Designing a minibinder against a phage DNA packaging-like protein

How does a small protein cover a surface where oily side chains lie among charged and polar ones? It has to displace water from the greasy parts while leaving polar groups with either a partner or a way out to solvent. That is the problem at this mostly helical site on our target, a phage DNA packaging-like protein from Pseudomonadota.

Here is the target sequence: MAALLTLDEAKLHCRIDHDDEDSLLGAMIDAAAASVGDFINAPAPLDDTAPAPVKAAALLLVGDLYANREALVERPLSKNPTFERLLNPYRVYA

And here is the starting binder, 66 residues long: HPITFEEFLRRLYSLVAQIEDSEKEAEYFAEVLIEDVQRSGDSQRTMEENLRIAEIVLADKRRKEQ

This is the structural model for those sequences.
Amino acid sequence: MAALLTLDEAKLHCRIDHDDEDSLLGAMIDAAAASVGDFINAPAPLDDTAPAPVKAAALLLVGDLYANREALVERPLSKNPTFERLLNPYRVYA
Amino acid sequence: HPITFEEFLRRLYSLVAQIEDSEKEAEYFAEVLIEDVQRSGDSQRTMEENLRIAEIVLADKRRKEQ
């Protein structure tokens, strides 16, 4: 039952050295995993068995969410070429 | 000393060179990361952070080593 991203991984990526925002980061990890899963049409919730580029895309999304946590300017997943290109090989098509 | 873009490239290609059975995939992801860094420079992430992302992306494709 291992998560796609751990809290420690998210804190390292975001350069956070405190615990004050752990609940917020947890919500961001959950949102990123859901967004990535939706983009690739994953058949099951993503976990630590996901391909490494999928994990990296989710981590980048967490970084973006955290950097813009008080702003309304969020990059849509479909408009971020790095995000799409990391995920495209793993997209499931009908 | 912050890592320069040239050092980022050197280390990225070193990671790619260690990959034998997914070379085209590794080159694809390397190109994706290079373009991301070229687009943003270090305004979003430092080169050290970009290297950490690169190591994550390529982890599945590296040979097992001691």
């Amino acid at each position: 039952m291992a998560a796609l991203l751990t809290l420690d991984e998210a804190k390292l990526h975001c350069r956070i050295d405190h615990d004050d925002e752990d609940s917020l980061l947890g919500a961001m990890i959950d949102a990123a995993a859901a967004s990535v899963g939706d983009f690739i049409n994953a058949p099951a919730p993503l976990d630590d068995t996901a391909p490494a580029p999928v994990k990296a895309a989710a981590l980048l999304l967490v970084g973006d969410l955290y950097a813009n946590r008080e702003a309304l300017v969020e990059r849509p997943l479909s408009k971020n070429p790095t995000f799409e290109r990391l995920l495209n090989p793993y997209r499931v098509y009908a | 000393h912050p890592i320069t873009f040239e050092e980022f490239l050197r280390r990225l290609y070193s990671l790619v060179a260690q990959i034998e059975d997914s070379e085209k995939e590794a080159e694809y992801f390397a190109e994706v990361l290079i373009e991301d860094v070229q687009r943003s420079g270090d305004s979003q992430r430092t080169m050290e952070e970009n290297l950490r992302i690169a190591e994550i992306v390529l982890a599945d494709k590296r040979r097992k080593e001691q």

Every structure and binding outcome here is predicted by a model, not measured.

At the start, the binder's second helix lies against the target's Pro53, Thr82, Arg85, Leu86 and Pro89, and its third helix meets the region around the target's His13 and Leu59. Each round makes a replacement in the best binder so far, which we call the parent sequence.

We begin with lysine in place of Phe29, which is predicted to reduce affinity sharply compared with the parent sequence. From the second helix, the phenylalanine rests against the target's Pro53, Leu86 and Pro89. With lysine, the binder cannot be placed reliably, probably because a charged group suits that nonpolar patch so poorly. We keep phenylalanine.

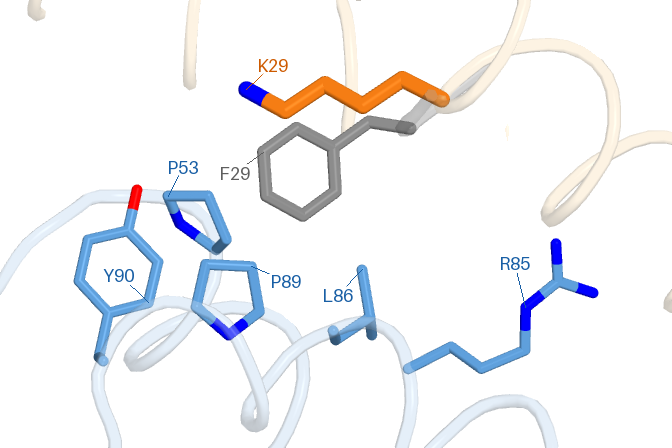
Lysine (orange) in place of Phe29 (gray), overlaid on the parent's pose, with target Pro53, Arg85, Leu86, Pro89 and Tyr90 in blue. Throughout, dashed lines are the polar contacts of just the one model drawn; the text counts only contacts that most of the models share.

In our computational screen, phenylalanine in place of Arg52 is predicted to leave binding about unchanged. This third-helix arginine touches the target's Leu12, and the ring also reaches its His13 and Arg15. The binder shifts, bringing its Ile53 to target Ala56 and its Arg63 into a salt bridge with target Glu9. Added contacts need not add up to a gain, and arginine stays.

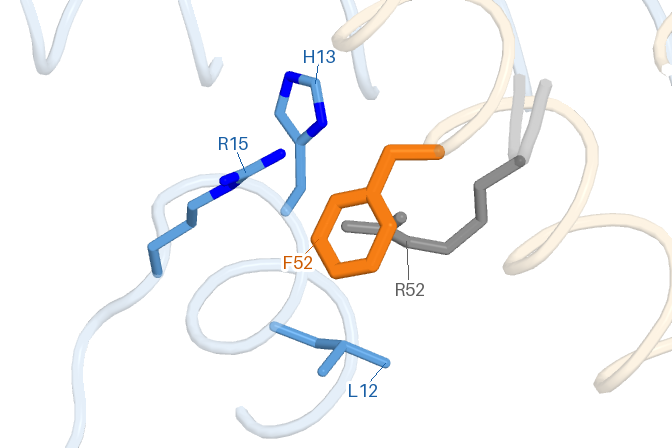
Phenylalanine in place of Arg52, with target Leu12, His13 and Arg15.

With serine in place of Thr4, predicted binding comes out much stronger than for the parent sequence. Neither residue makes lasting contact with the target from this loop. Elsewhere, binder Glu25 now meets the target's Ala52 and Pro53, hydrogen bonding to the alanine's backbone. The effect may be indirect, though the contacts don't tell us how losing a methyl group causes it. We carry serine forward.

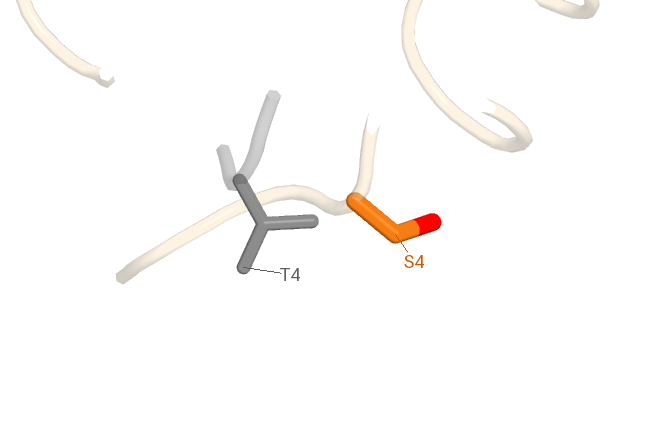
Serine in place of Thr4, with no target residue near enough to draw.

Alanine in place of Glu27 seems to help predicted binding. This second-helix position has no stable contact with the target before or after. However, binder Ile53 gains contact with target Ala56, and binder Lys64 no longer sits near the like charge of target Lys55. Alanine favors helices, so it may steady the scaffold. It joins the parent sequence.

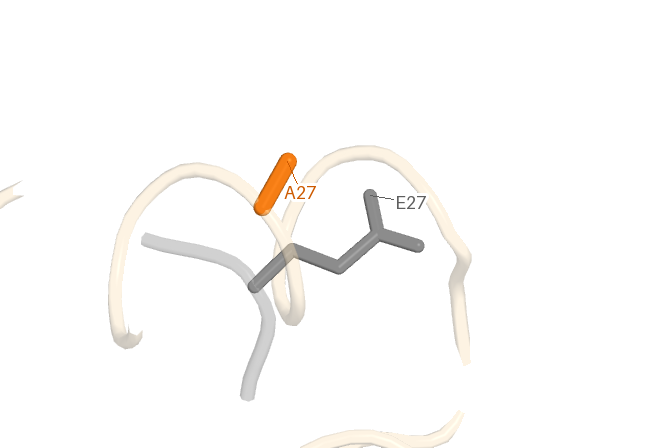
Alanine in place of Glu27, with the parent overlaid on the new pose and no target residue in range.

Scoring leucine in place of Tyr28 suggests poorer predicted binding. The tyrosine, on the second helix, lies against the target's Arg85 and Pro89 and hydrogen bonds to that arginine's backbone. Leucine keeps none of this, presumably because it is shorter and has no hydroxyl. Tyrosine stays.

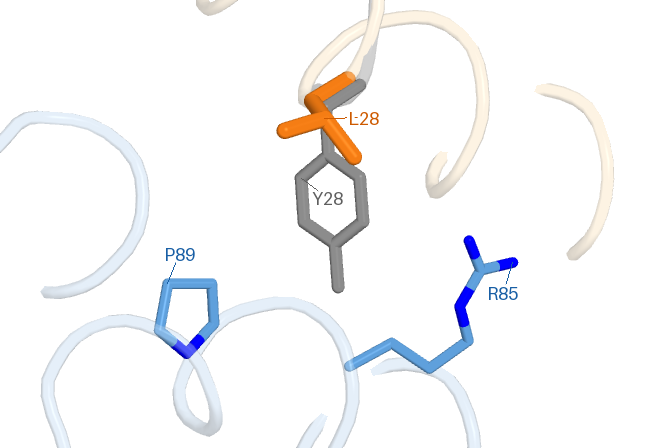
Leucine in place of Tyr28, with target Arg85 and Pro89.

Tyrosine in place of Ile56, compared with the parent sequence, is predicted to reduce affinity greatly. In the parent, this third-helix isoleucine nestles among the target's Glu9, Leu12, His13 and Leu59. With tyrosine, no trustworthy complex emerges, so we can only infer that the ring fits badly. We retain isoleucine.

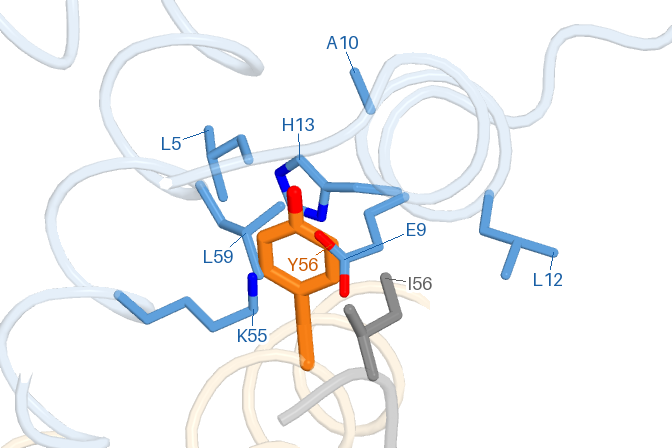
Tyrosine in place of Ile56, overlaid on the parent's pose, with target residues including Glu9, Leu12, His13 and Leu59.

In the next round, leucine in place of Glu31 is predicted to weaken binding severely. In the parent, this second-helix glutamate only grazes the target's Arg85. Leucine instead meets the target's Ala56 and Leu86 as the binder moves, and binder Arg39 loses its hydrogen bond to target Thr82. A new oily side chain may be drawing the helix out of position. Glutamate remains.

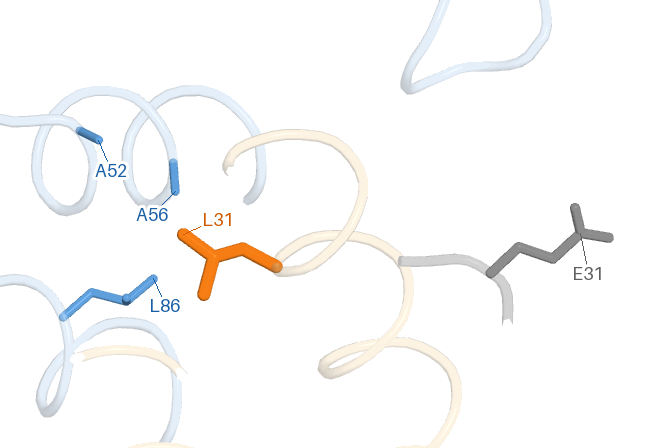
Leucine in place of Glu31, with the parent overlaid on the new pose beside target Ala52, Ala56 and Leu86.

With leucine in place of Val32, modelled binding comes out far weaker. The valine, on the second helix, fits against the target's Thr82, Arg85 and Leu86, and leucine loses the threonine. Binder Asp36 and Arg39 gain hydrogen bonds to target Asn80, but binder Tyr28 stops lying against target Arg85 and Pro89. The extra bulk seems to disturb its neighbors, and we keep valine.

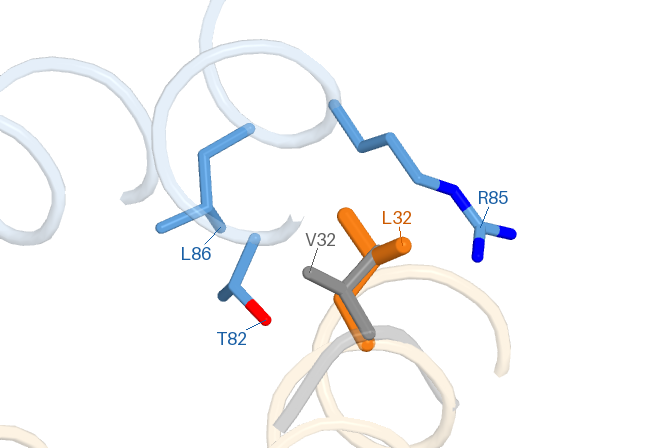
Leucine in place of Val32, with target Thr82, Arg85 and Leu86.

Valine in place of Glu35 seems to do almost nothing to predicted binding. A salt bridge from the second helix to the target's Arg85 gives way to a glancing touch. Perhaps that ion pair is worth little because water competes for both charges. The parent sequence stands.

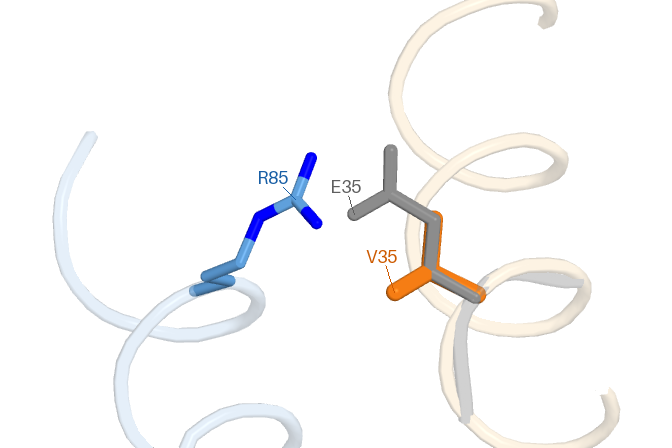
Valine in place of Glu35, with target Arg85.

Scoring threonine in place of Asp36 suggests much poorer binding in the model. The aspartate, on the second helix, touches and hydrogen bonds to the target's Thr82. The replacement holds no lasting contact, the binder shifts, and its Arg39 also loses a hydrogen bond to that residue. A side chain that branches beside the backbone may lack the reach, or suit the helix poorly. Aspartate stays.

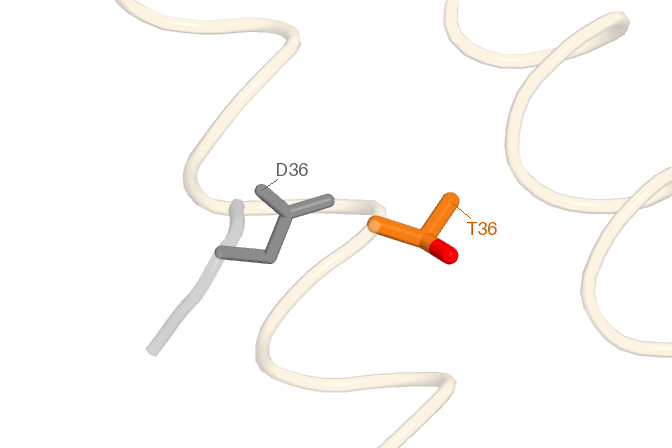
Threonine in place of Asp36, with the parent overlaid on the new pose and no target residue near enough to show.

Threonine in place of Ile56 is predicted to reduce affinity steeply relative to the parent sequence. It still touches the target's Glu9 and Leu59 but lets go of its Leu12 and His13, while binder Arg52 loses contact with target Arg15. Threonine is probably too small and polar for this space, and we discard it.

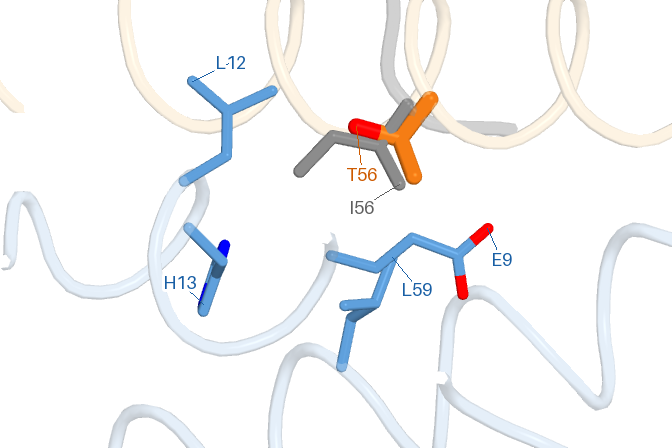
Threonine in place of Ile56, with target Glu9, Leu12, His13 and Leu59.

In our screen, lysine in place of Val32 is predicted to weaken binding drastically. Valine's fit against the target's Thr82, Arg85 and Leu86 gives way to a complex too uncertain to interpret. Taken with leucine, this suggests a tight space for a compact side chain, and the target's nearby arginine may also repel lysine. Valine remains.

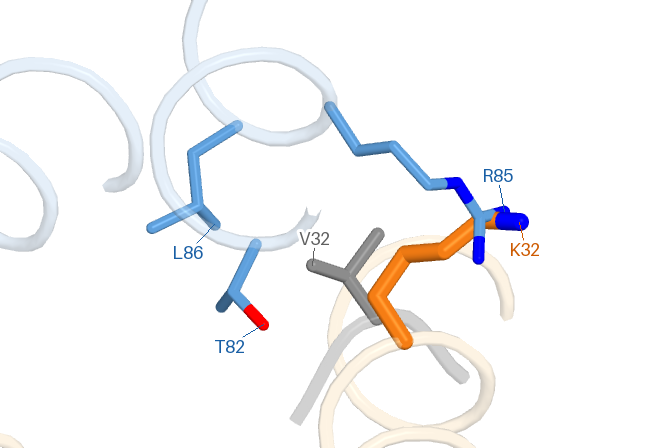
Lysine in place of Val32, overlaid on the parent's pose, with target Thr82, Arg85 and Leu86.

With glutamine in place of Asp36, computed binding comes out about equal to the parent's. Glutamine gives up the hydrogen bond to the target's Thr82 but still rests against it. Since the threonine replacement loses both, staying in contact may matter more than the bond or the charge. We continue with aspartate.

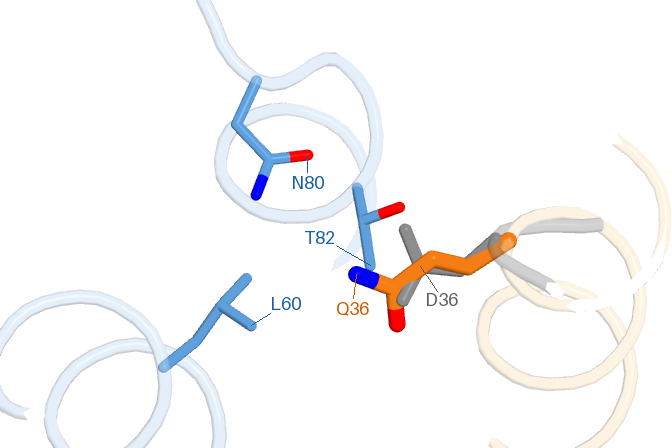
Glutamine in place of Asp36, with target Leu60, Asn80 and Thr82.

Alanine in place of the binder's Leu12 seems to make little difference to predicted binding. Neither side chain reliably reaches the target from the first helix, which may explain the tolerance. The parent sequence is unchanged.

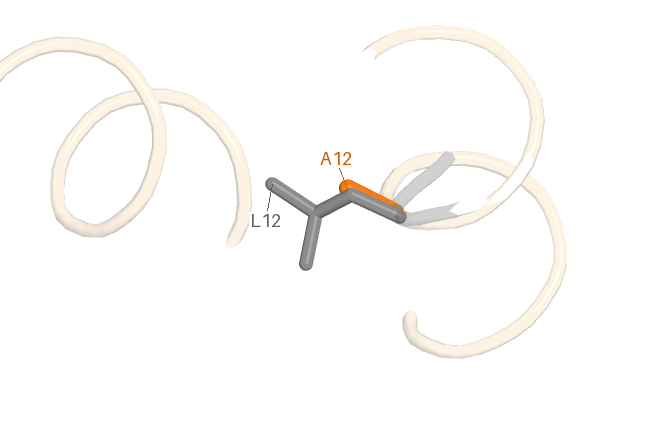
Alanine in place of binder Leu12, with no target residue in range.

Scoring arginine in place of Glu49 suggests better predicted binding. In the parent, this third-helix glutamate merely brushes the target's His13. Arginine lies against both that histidine and the target's Leu60, so the gain plausibly comes from its longer chain covering more surface. We keep it.

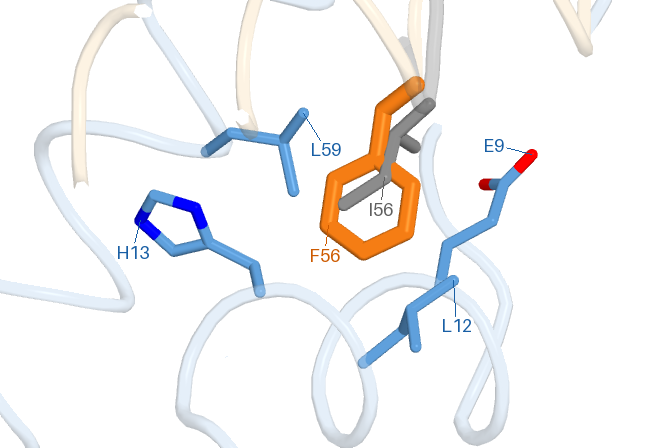
Phenylalanine in place of Ile56, overlaid on the parent's pose, with target Glu9, Leu12, His13 and Leu59.

One round belongs just before that arginine replacement, on the parent that still has Glu49. There, phenylalanine in place of Ile56 is predicted to reduce affinity greatly, and it is discarded. Isoleucine's fit among the target's Glu9, Leu12, His13 and Leu59 gives way to no dependable arrangement, suggesting that an aromatic ring is troublesome with or without a hydroxyl. The design with Arg49 therefore retains Ile56.

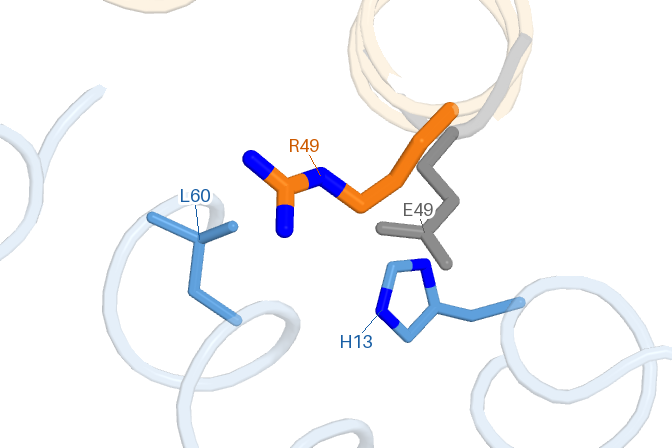
Arginine in place of Glu49, with target His13 and Leu60.

The best design overall carries serine in place of Thr4, alanine in place of Glu27 and arginine in place of Glu49. It is predicted to bind far better than the start, and its interface is modelled with confidence.

Here is its sequence: HPISFEEFLRRLYSLVAQIEDSEKEAAYFAEVLIEDVQRSGDSQRTMERNLRIAEIVLADKRRKEQ

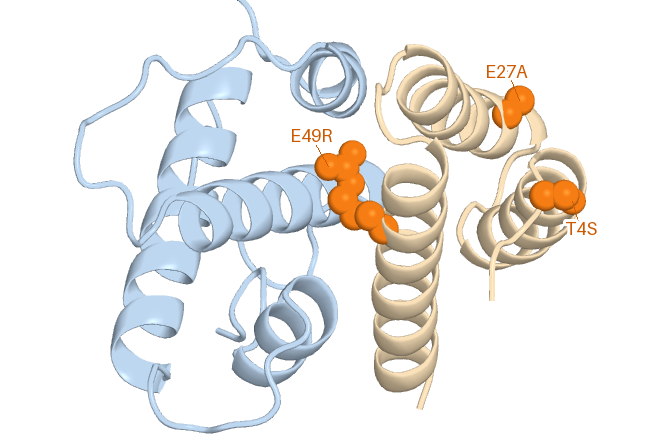
The final complex, with the target pale blue, the binder pale orange and the changed side chains as orange spheres.

So what does this target want? On the binder's second helix, the predictions favor tyrosine at 28 for the target's Arg85 and Pro89, a nonpolar ring at 29 for its Pro53 and Leu86, compact valine at 32, and a residue at 36 that reaches its Thr82. On the third helix, they favor a medium-sized aliphatic side chain at 56 and a long one at 49 that reaches the target's His13 and Leu60. Away from the interface, they prefer serine at 4 and alanine at 27. They disfavor lysine at 29 or 32, leucine at 28, 31 or 32, threonine at 36 or 56, and aromatic rings at 56.